The target is a carrier domain-containing protein from an unclassified Achromobacter, possibly a single domain of it.

Target sequence: MNNQNPAVAALTQKIKRFVAERNPELGDVHIDDTVDLIESRIVDSLMFVEFLLFLEDHFGCEILLDSGDVGAFRTVRGIYDNFNQKAGVVNV

Starting nanobody sequence: QVQLVESGGGLVQVGGSLRLSCVVSGSSFSIGIVGWYRQAPGKRREMVADIGPFGDTNYAGSVKGRFTISRDNAKKTSYLQMNNVKPEDTGVYYCRLYLLRDYWGQGTQVTVSS

In silico complex, binder last:
Amino acid sequence: MNNQNPAVAALTQKIKRFVAERNPELGDVHIDDTVDLIESRIVDSLMFVEFLLFLEDHFGCEILLDSGDVGAFRTVRGIYDNFNQKAGVVNV
Amino acid sequence: QVQLVESGGGLVQVGGSLRLSCVVSGSSFSIGIVGWYRQAPGKRREMVADIGPFGDTNYAGSVKGRFTISRDNAKKTSYLQMNNVKPEDTGVYYCRLYLLRDYWGQGTQVTVSS
């Protein structure tokens, strides 16, 4: 049972699997919703394009980065918050 | 349709400087890896430099310290600043964009004269 937002926890687990498949040299890394995935080299530049496609599939929406900041994808929390905003307003 | 257009090539004297530009259209430029490759007559195309979406750069040993790659995501443009050029830098310079597959420009000629 997660002691945080279940949707964020589910995304974190999917990201762990995604990274483990593509960067097994890292081993079992700790990823909480504040870890900087880019600075820590958990997600590298070659992996990043595939990572964005994975996120689009998870959230069911298109990522528009032509004018955007790729830095929004540094943490699980930042990713979730950005997609939550773009997928529309949900008052819950 | 992804298109890459190189410019800025030409004749440059040994020890001189030249800046190449690559403008990209029809793609999500900011998430790709942008690179410069070159090909001299009778030789294979070789990597010169590339730059990732987070600004991480790689250079061929022969150009390290002399060439600088950069990118401007707002303009969808990559630059290759060529300083202290040598005769062996002569060739056709190609822009490359990696977005799950490779996209190439048509190339721009750089000729280093003594």

Numbering runs sequentially along each chain, not by an antibody scheme. The target site comprised a mostly hydrophobic helical surface (Ile38, Ser45, Leu46, Phe48, Val49, Glu50, Leu52, Leu53), a strand (Leu64, Leu65) and loop residues (Val43, Asp44, Asp66, Ser67, Gly68, Val70). The starting binder met the target with all three CDR loops. Nothing was measured: structures were predicted, and each change was judged by a computed score.

## Mutant 1

The binder received Ser28Tyr, Pro53Phe and Tyr98Met. Ser28 in CDR1 had no stable contact, Pro53 in CDR2 lay against target Ser45 and Phe48, and Tyr98 in CDR3 touched target Leu46. The mutant was a poorer predicted binder than the starting design, which remained the current lead. It could not be placed reliably, and no single change could be blamed.

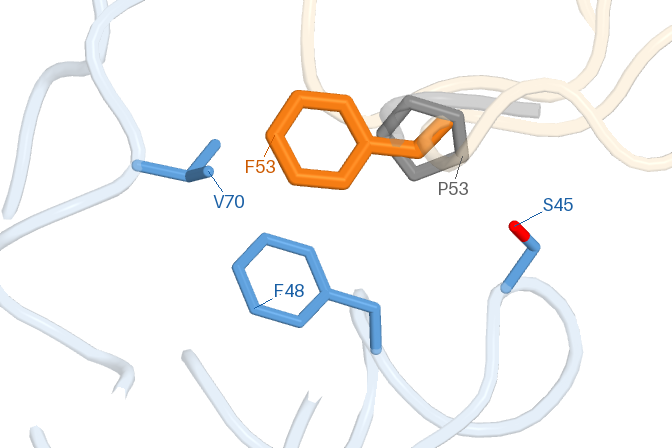
Pro53Phe beside target Ser45, Phe48 and Val70, with the old side chain gray, the new one orange and target residues blue. Here and below, any dashes link polar atoms that lie close in one sampled model; the text follows the consensus of the predictions, so the two can differ.

## Mutant 2

Gly52Phe replaced a CDR2 glycine that grazed target Ser45. This mutant was predicted to bind worse and was dropped. Its placement was uncertain, but there may have been no room for a ring.

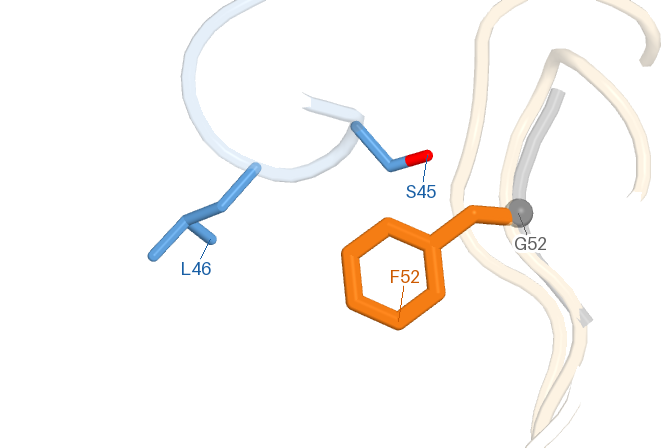
Gly52Phe overlaid on the earlier pose, with target Ser45 and Leu46.

## Mutant 3

Phe54Leu removed a CDR2 ring that rested on target Ile38, Phe48 and Val70. The result was inferior by the score, so the current lead stood. No dependable pose emerged; leucine probably covered this hydrophobic patch less fully.

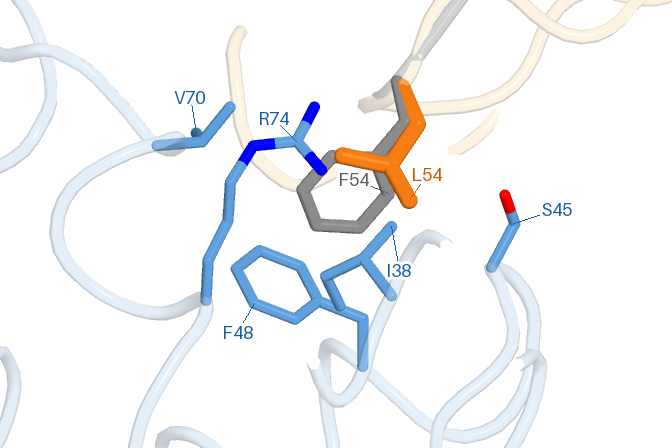
Phe54Leu overlaid on the earlier pose, with target Ile38, Phe48 and Val70.

## Mutant 4

Ser30Val altered a CDR1 serine that only brushed target Leu65 and Val70. A better predicted binder, it became the current lead. Val30 sat against target Leu65 and Gly68, while binder Phe54 gained contact with target Asp44 and Ser45. A nonpolar side chain likely suited the neighbouring leucine better than a hydroxyl did.

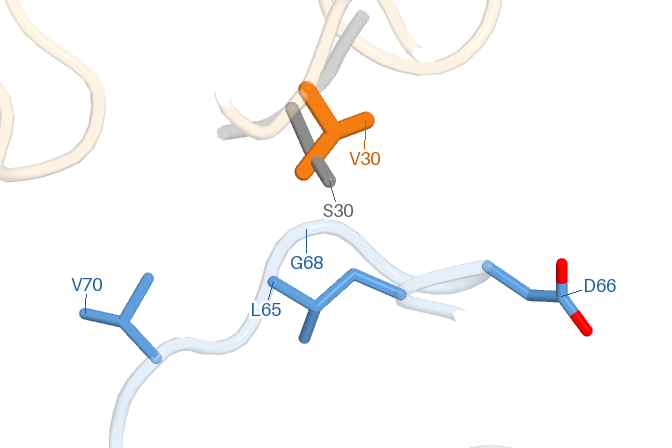
Ser30Val with target Leu65, Asp66, Gly68 and Val70.

## Mutant 5

Pro53Val, Phe54Leu and Asp56Tyr were combined in CDR2. Pro53 had touched target Ser45 and Phe48, Phe54 had spanned those plus Ile38, Asp44 and Val70, and Asp56 had hydrogen-bonded to target Ser45. Predicted to bind far worse, the mutant was discarded. It had no reliable pose, and although Phe54Leu had already hurt alone, each change's share was unknown.

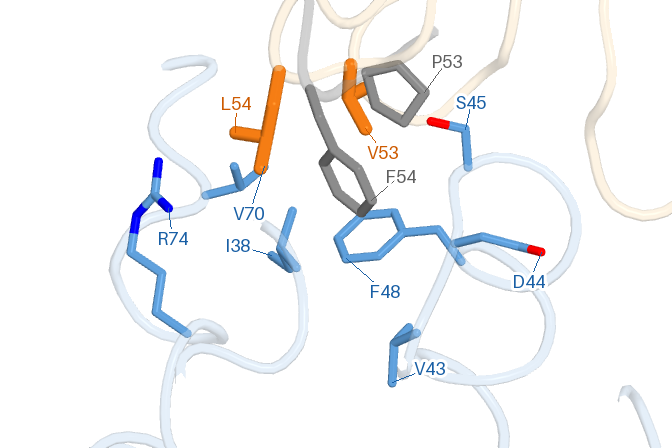
Phe54Leu and Pro53Val with target Ile38, Ser45, Phe48 and Val70.

## Mutant 6

Ile33Leu reshaped a CDR1 side chain lying against target Ser45 and Leu46. It gave a poorer predicted binder and was not kept. The new contacts were uncertain, but since these residues are isomers, branching probably mattered.

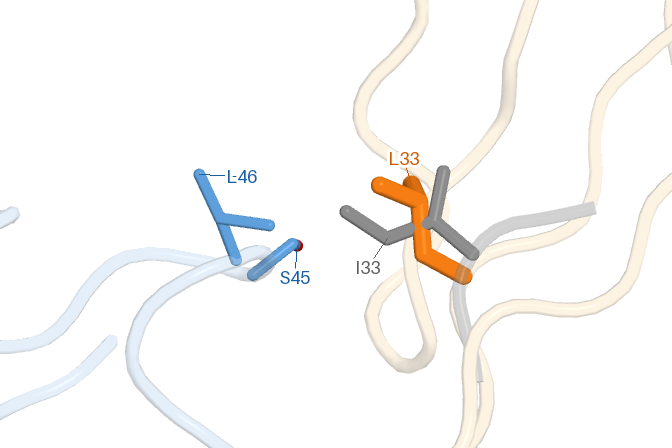
Ile33Leu with target Ser45 and Leu46.

## Mutant 7

Pro53Gly removed the binder ring that met target Ser45 and Phe48. By the score this was far inferior, and the current lead stayed. The binder could not be positioned with confidence. Glycine may have both sacrificed packing and loosened CDR2.

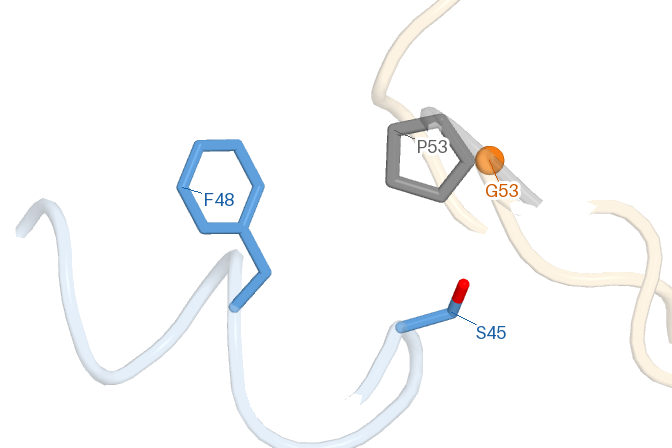
Pro53Gly with target Ser45 and Phe48.

## Mutant 8

Asp56Asn put an amide in place of the binder carboxylate hydrogen-bonded to target Ser45. The mutant was predicted to bind far worse and was set aside. Its pose was unresolved; a neutral amide is plausibly a weaker acceptor for the serine.

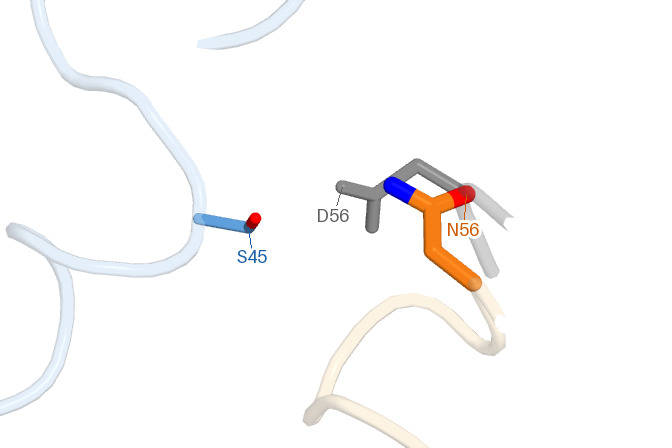
Asp56Asn with target Ser45.

## Mutant 9

Pro53Tyr introduced a large aromatic group where the binder's proline touched target Ser45 and Phe48. This much poorer predicted binder was rejected. No trustworthy placement was found, though crowding or lost backbone rigidity could explain the result.

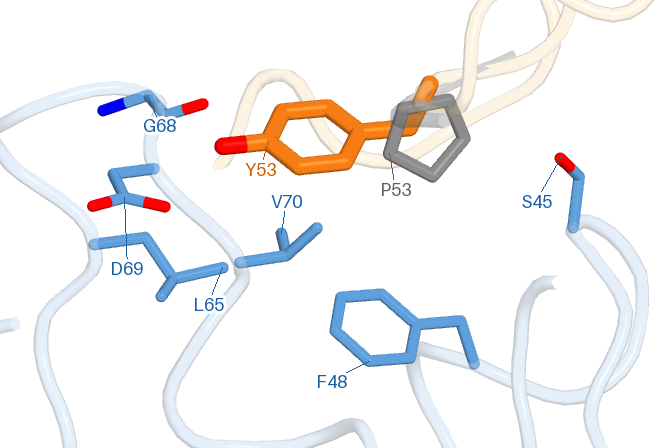
Pro53Tyr with target Ser45, Phe48, Leu65 and Val70.

## Mutant 10

Gly52His added a side chain to the binder glycine skimming target Ser45. It was far inferior by the score, so glycine stayed. Contacts could not be assigned, but together with Gly52Phe it suggested little space here, or a backbone shape that needs glycine.

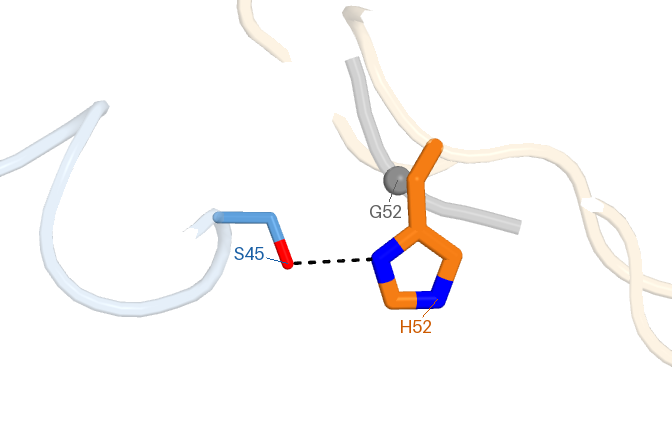
Gly52His with target Ser45.

## Mutant 11

Asp56Ser shortened the binder's hydrogen-bonding partner for target Ser45. The mutant was predicted to bind much worse, leaving the current lead in place. Its pose was unreliable. Serine and asparagine can both form hydrogen bonds, so the carboxylate's charge or geometry probably counted.

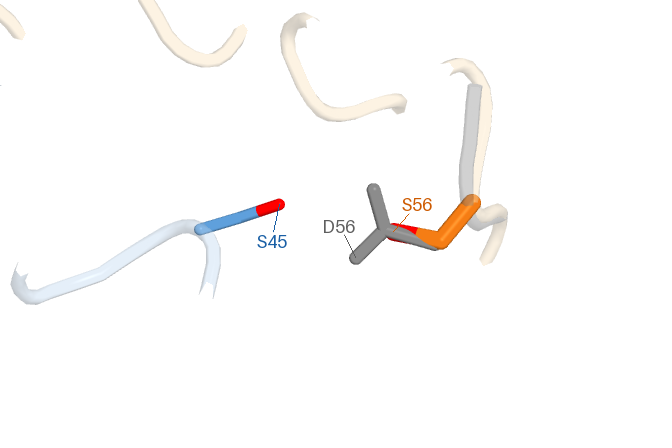
Asp56Ser overlaid on the earlier pose, with target Ser45.

## Mutant 12

Ser27Tyr enlarged a CDR1 residue that had no consistent target contact. Superior by the score, it joined Val30 in the current lead. Tyr27 just reached target Asp66, a contact too light to explain the gain clearly.

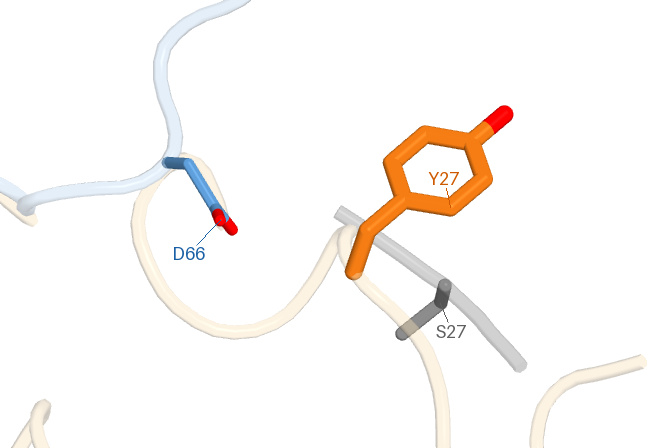
Ser27Tyr with target Asp66.

## Mutant 13

Tyr27His and Val30Phe were paired in CDR1. Tyr27 had grazed target Asp66, and Val30 by then lay against target Asp66 and Gly68. The mutant was a far better predicted binder, and both changes were carried forward.

His27 contacted target Leu64 and Asp66 and hydrogen-bonded to the backbone of target Leu65. Phe30 stretched along target Leu65, Asp66, Ser67 and Gly68. A polar anchor on the strand and broader coverage of the loop may both have helped, but this mutant did not separate them.

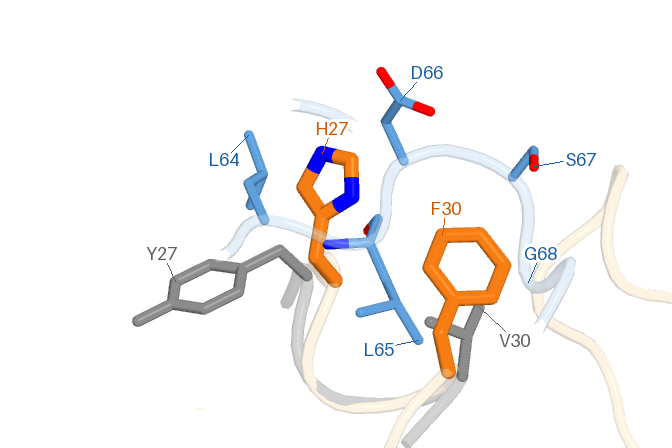
Val30Phe and Tyr27His with target Leu64 through Gly68.

## Mutant 14

His27Asn in CDR1 came with Tyr98Gly and Arg101Glu in CDR3. His27 had engaged target Leu64, Asp66 and the Leu65 backbone, Tyr98 had touched target Leu46, and Arg101 had no lasting contact. The combination was predicted to bind better and became the current lead.

Asn27 kept the backbone hydrogen bond and the contact with target Leu64. Neither Gly98 nor Glu101 steadily touched the target, and binder Leu99 and Leu100 lost target Val49 and Glu50, respectively. The contacts did not explain the gain, and no one change could be credited.

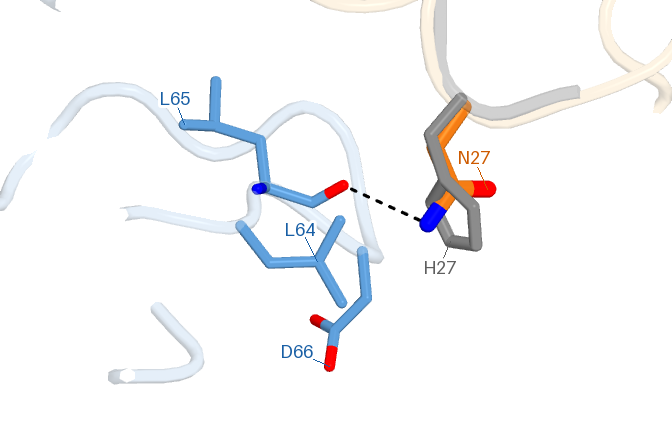
His27Asn with target Leu64, Leu65 and Asp66.

## Mutant 15

Phe54Tyr and Leu100Val altered two hydrophobic binder residues. Phe54 had covered target Ile38, Val43, Asp44, Ser45, Phe48 and Val70, while Leu100 in CDR3 met target Val49 and Leu53. Far inferior by the score, the pair was dropped. No convincing pose resulted; a buried hydroxyl, valine's shorter reach or both could have been responsible.

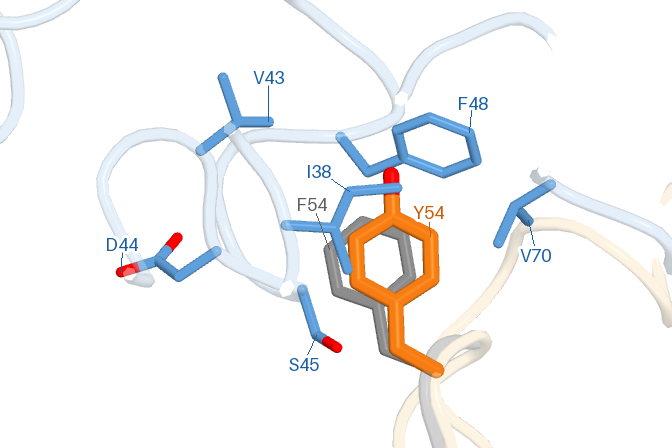
Phe54Tyr overlaid on the earlier pose, with target Ile38, Val43, Phe48 and Val70.

## Mutant 16

Pro53Ile exchanged the binder proline against target Ser45 and Phe48 for a branched residue. It yielded a far poorer predicted binder, and proline was retained. Ile53 kept both contacts and added a backbone hydrogen bond to target Ser45, but binder Phe54 lost target Val43. Every mutant lacking this proline fared worse, suggesting that its compact, rigid ring shaped CDR2.

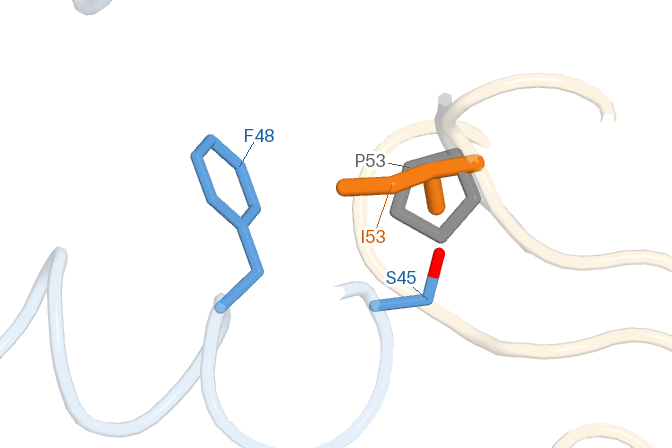
Pro53Ile with target Ser45 and Phe48.

## Mutant 17

Phe30Val removed the binder ring lying along target Leu65 through Gly68. The reversion was predicted to bind far worse and was not adopted. Val30 reached only target Leu65 and Gly68, and binder Asn27 lost its hydrogen bond to the target backbone. This isolated the value of Phe30, which probably both covered the loop and steadied Asn27.

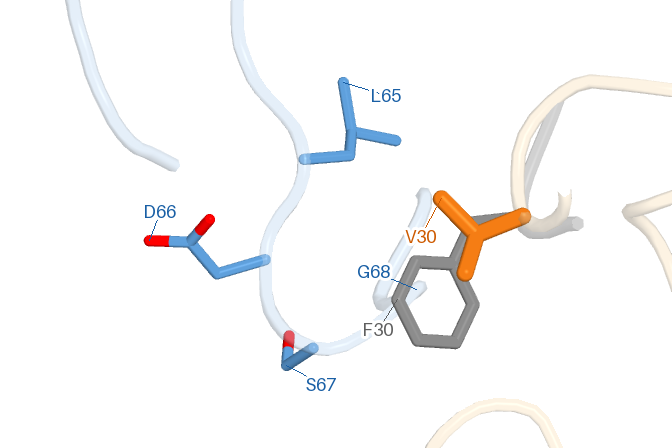
Phe30Val with target Leu65, Asp66, Ser67 and Gly68.

## Overall best

Mutant 14 was the best design, differing from the start by Ser27Asn, Ser30Phe, Tyr98Gly and Arg101Glu. It was a far better predicted binder than the starting nanobody, with a confidently modelled interface.

Final sequence: QVQLVESGGGLVQVGGSLRLSCVVSGNSFFIGIVGWYRQAPGKRREMVADIGPFGDTNYAGSVKGRFTISRDNAKKTSYLQMNNVKPEDTGVYYCRLGLLEDYWGQGTQVTVSS

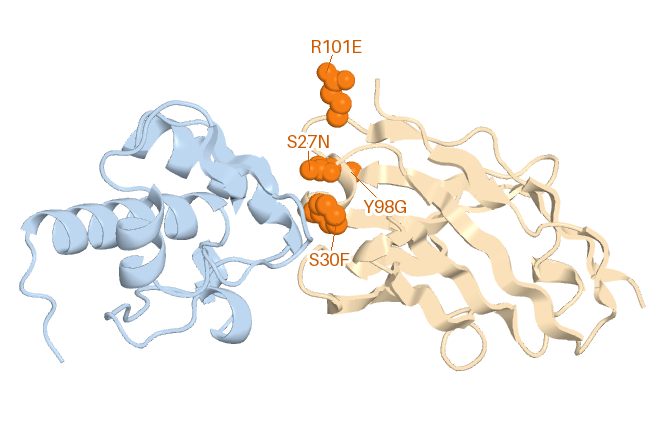
The final complex, with the target pale blue, the binder pale orange and side chains that differ from the start as orange spheres.

In the binder's CDR1, the predictions favored a broad aromatic side chain at position 30, along target Leu65 through Gly68, and a hydrogen-bonding residue such as asparagine or histidine at 27, facing the target Leu65 backbone. In CDR2 they favored tiny Gly52, rigid Pro53, the Phe54 ring on the hydrophobic patch around target Phe48, and the Asp56 carboxylate at target Ser45. Aliphatic binder residues Ile31, Ile33 and Leu100 covered the helical surface, although Ile31 was never varied and Leu100 never varied alone.

The changes to avoid, by these predictions, were rings at binder position 52, replacement of Pro53, leucine at 33 or 54, neutral residues at 56, and shrinking Phe30.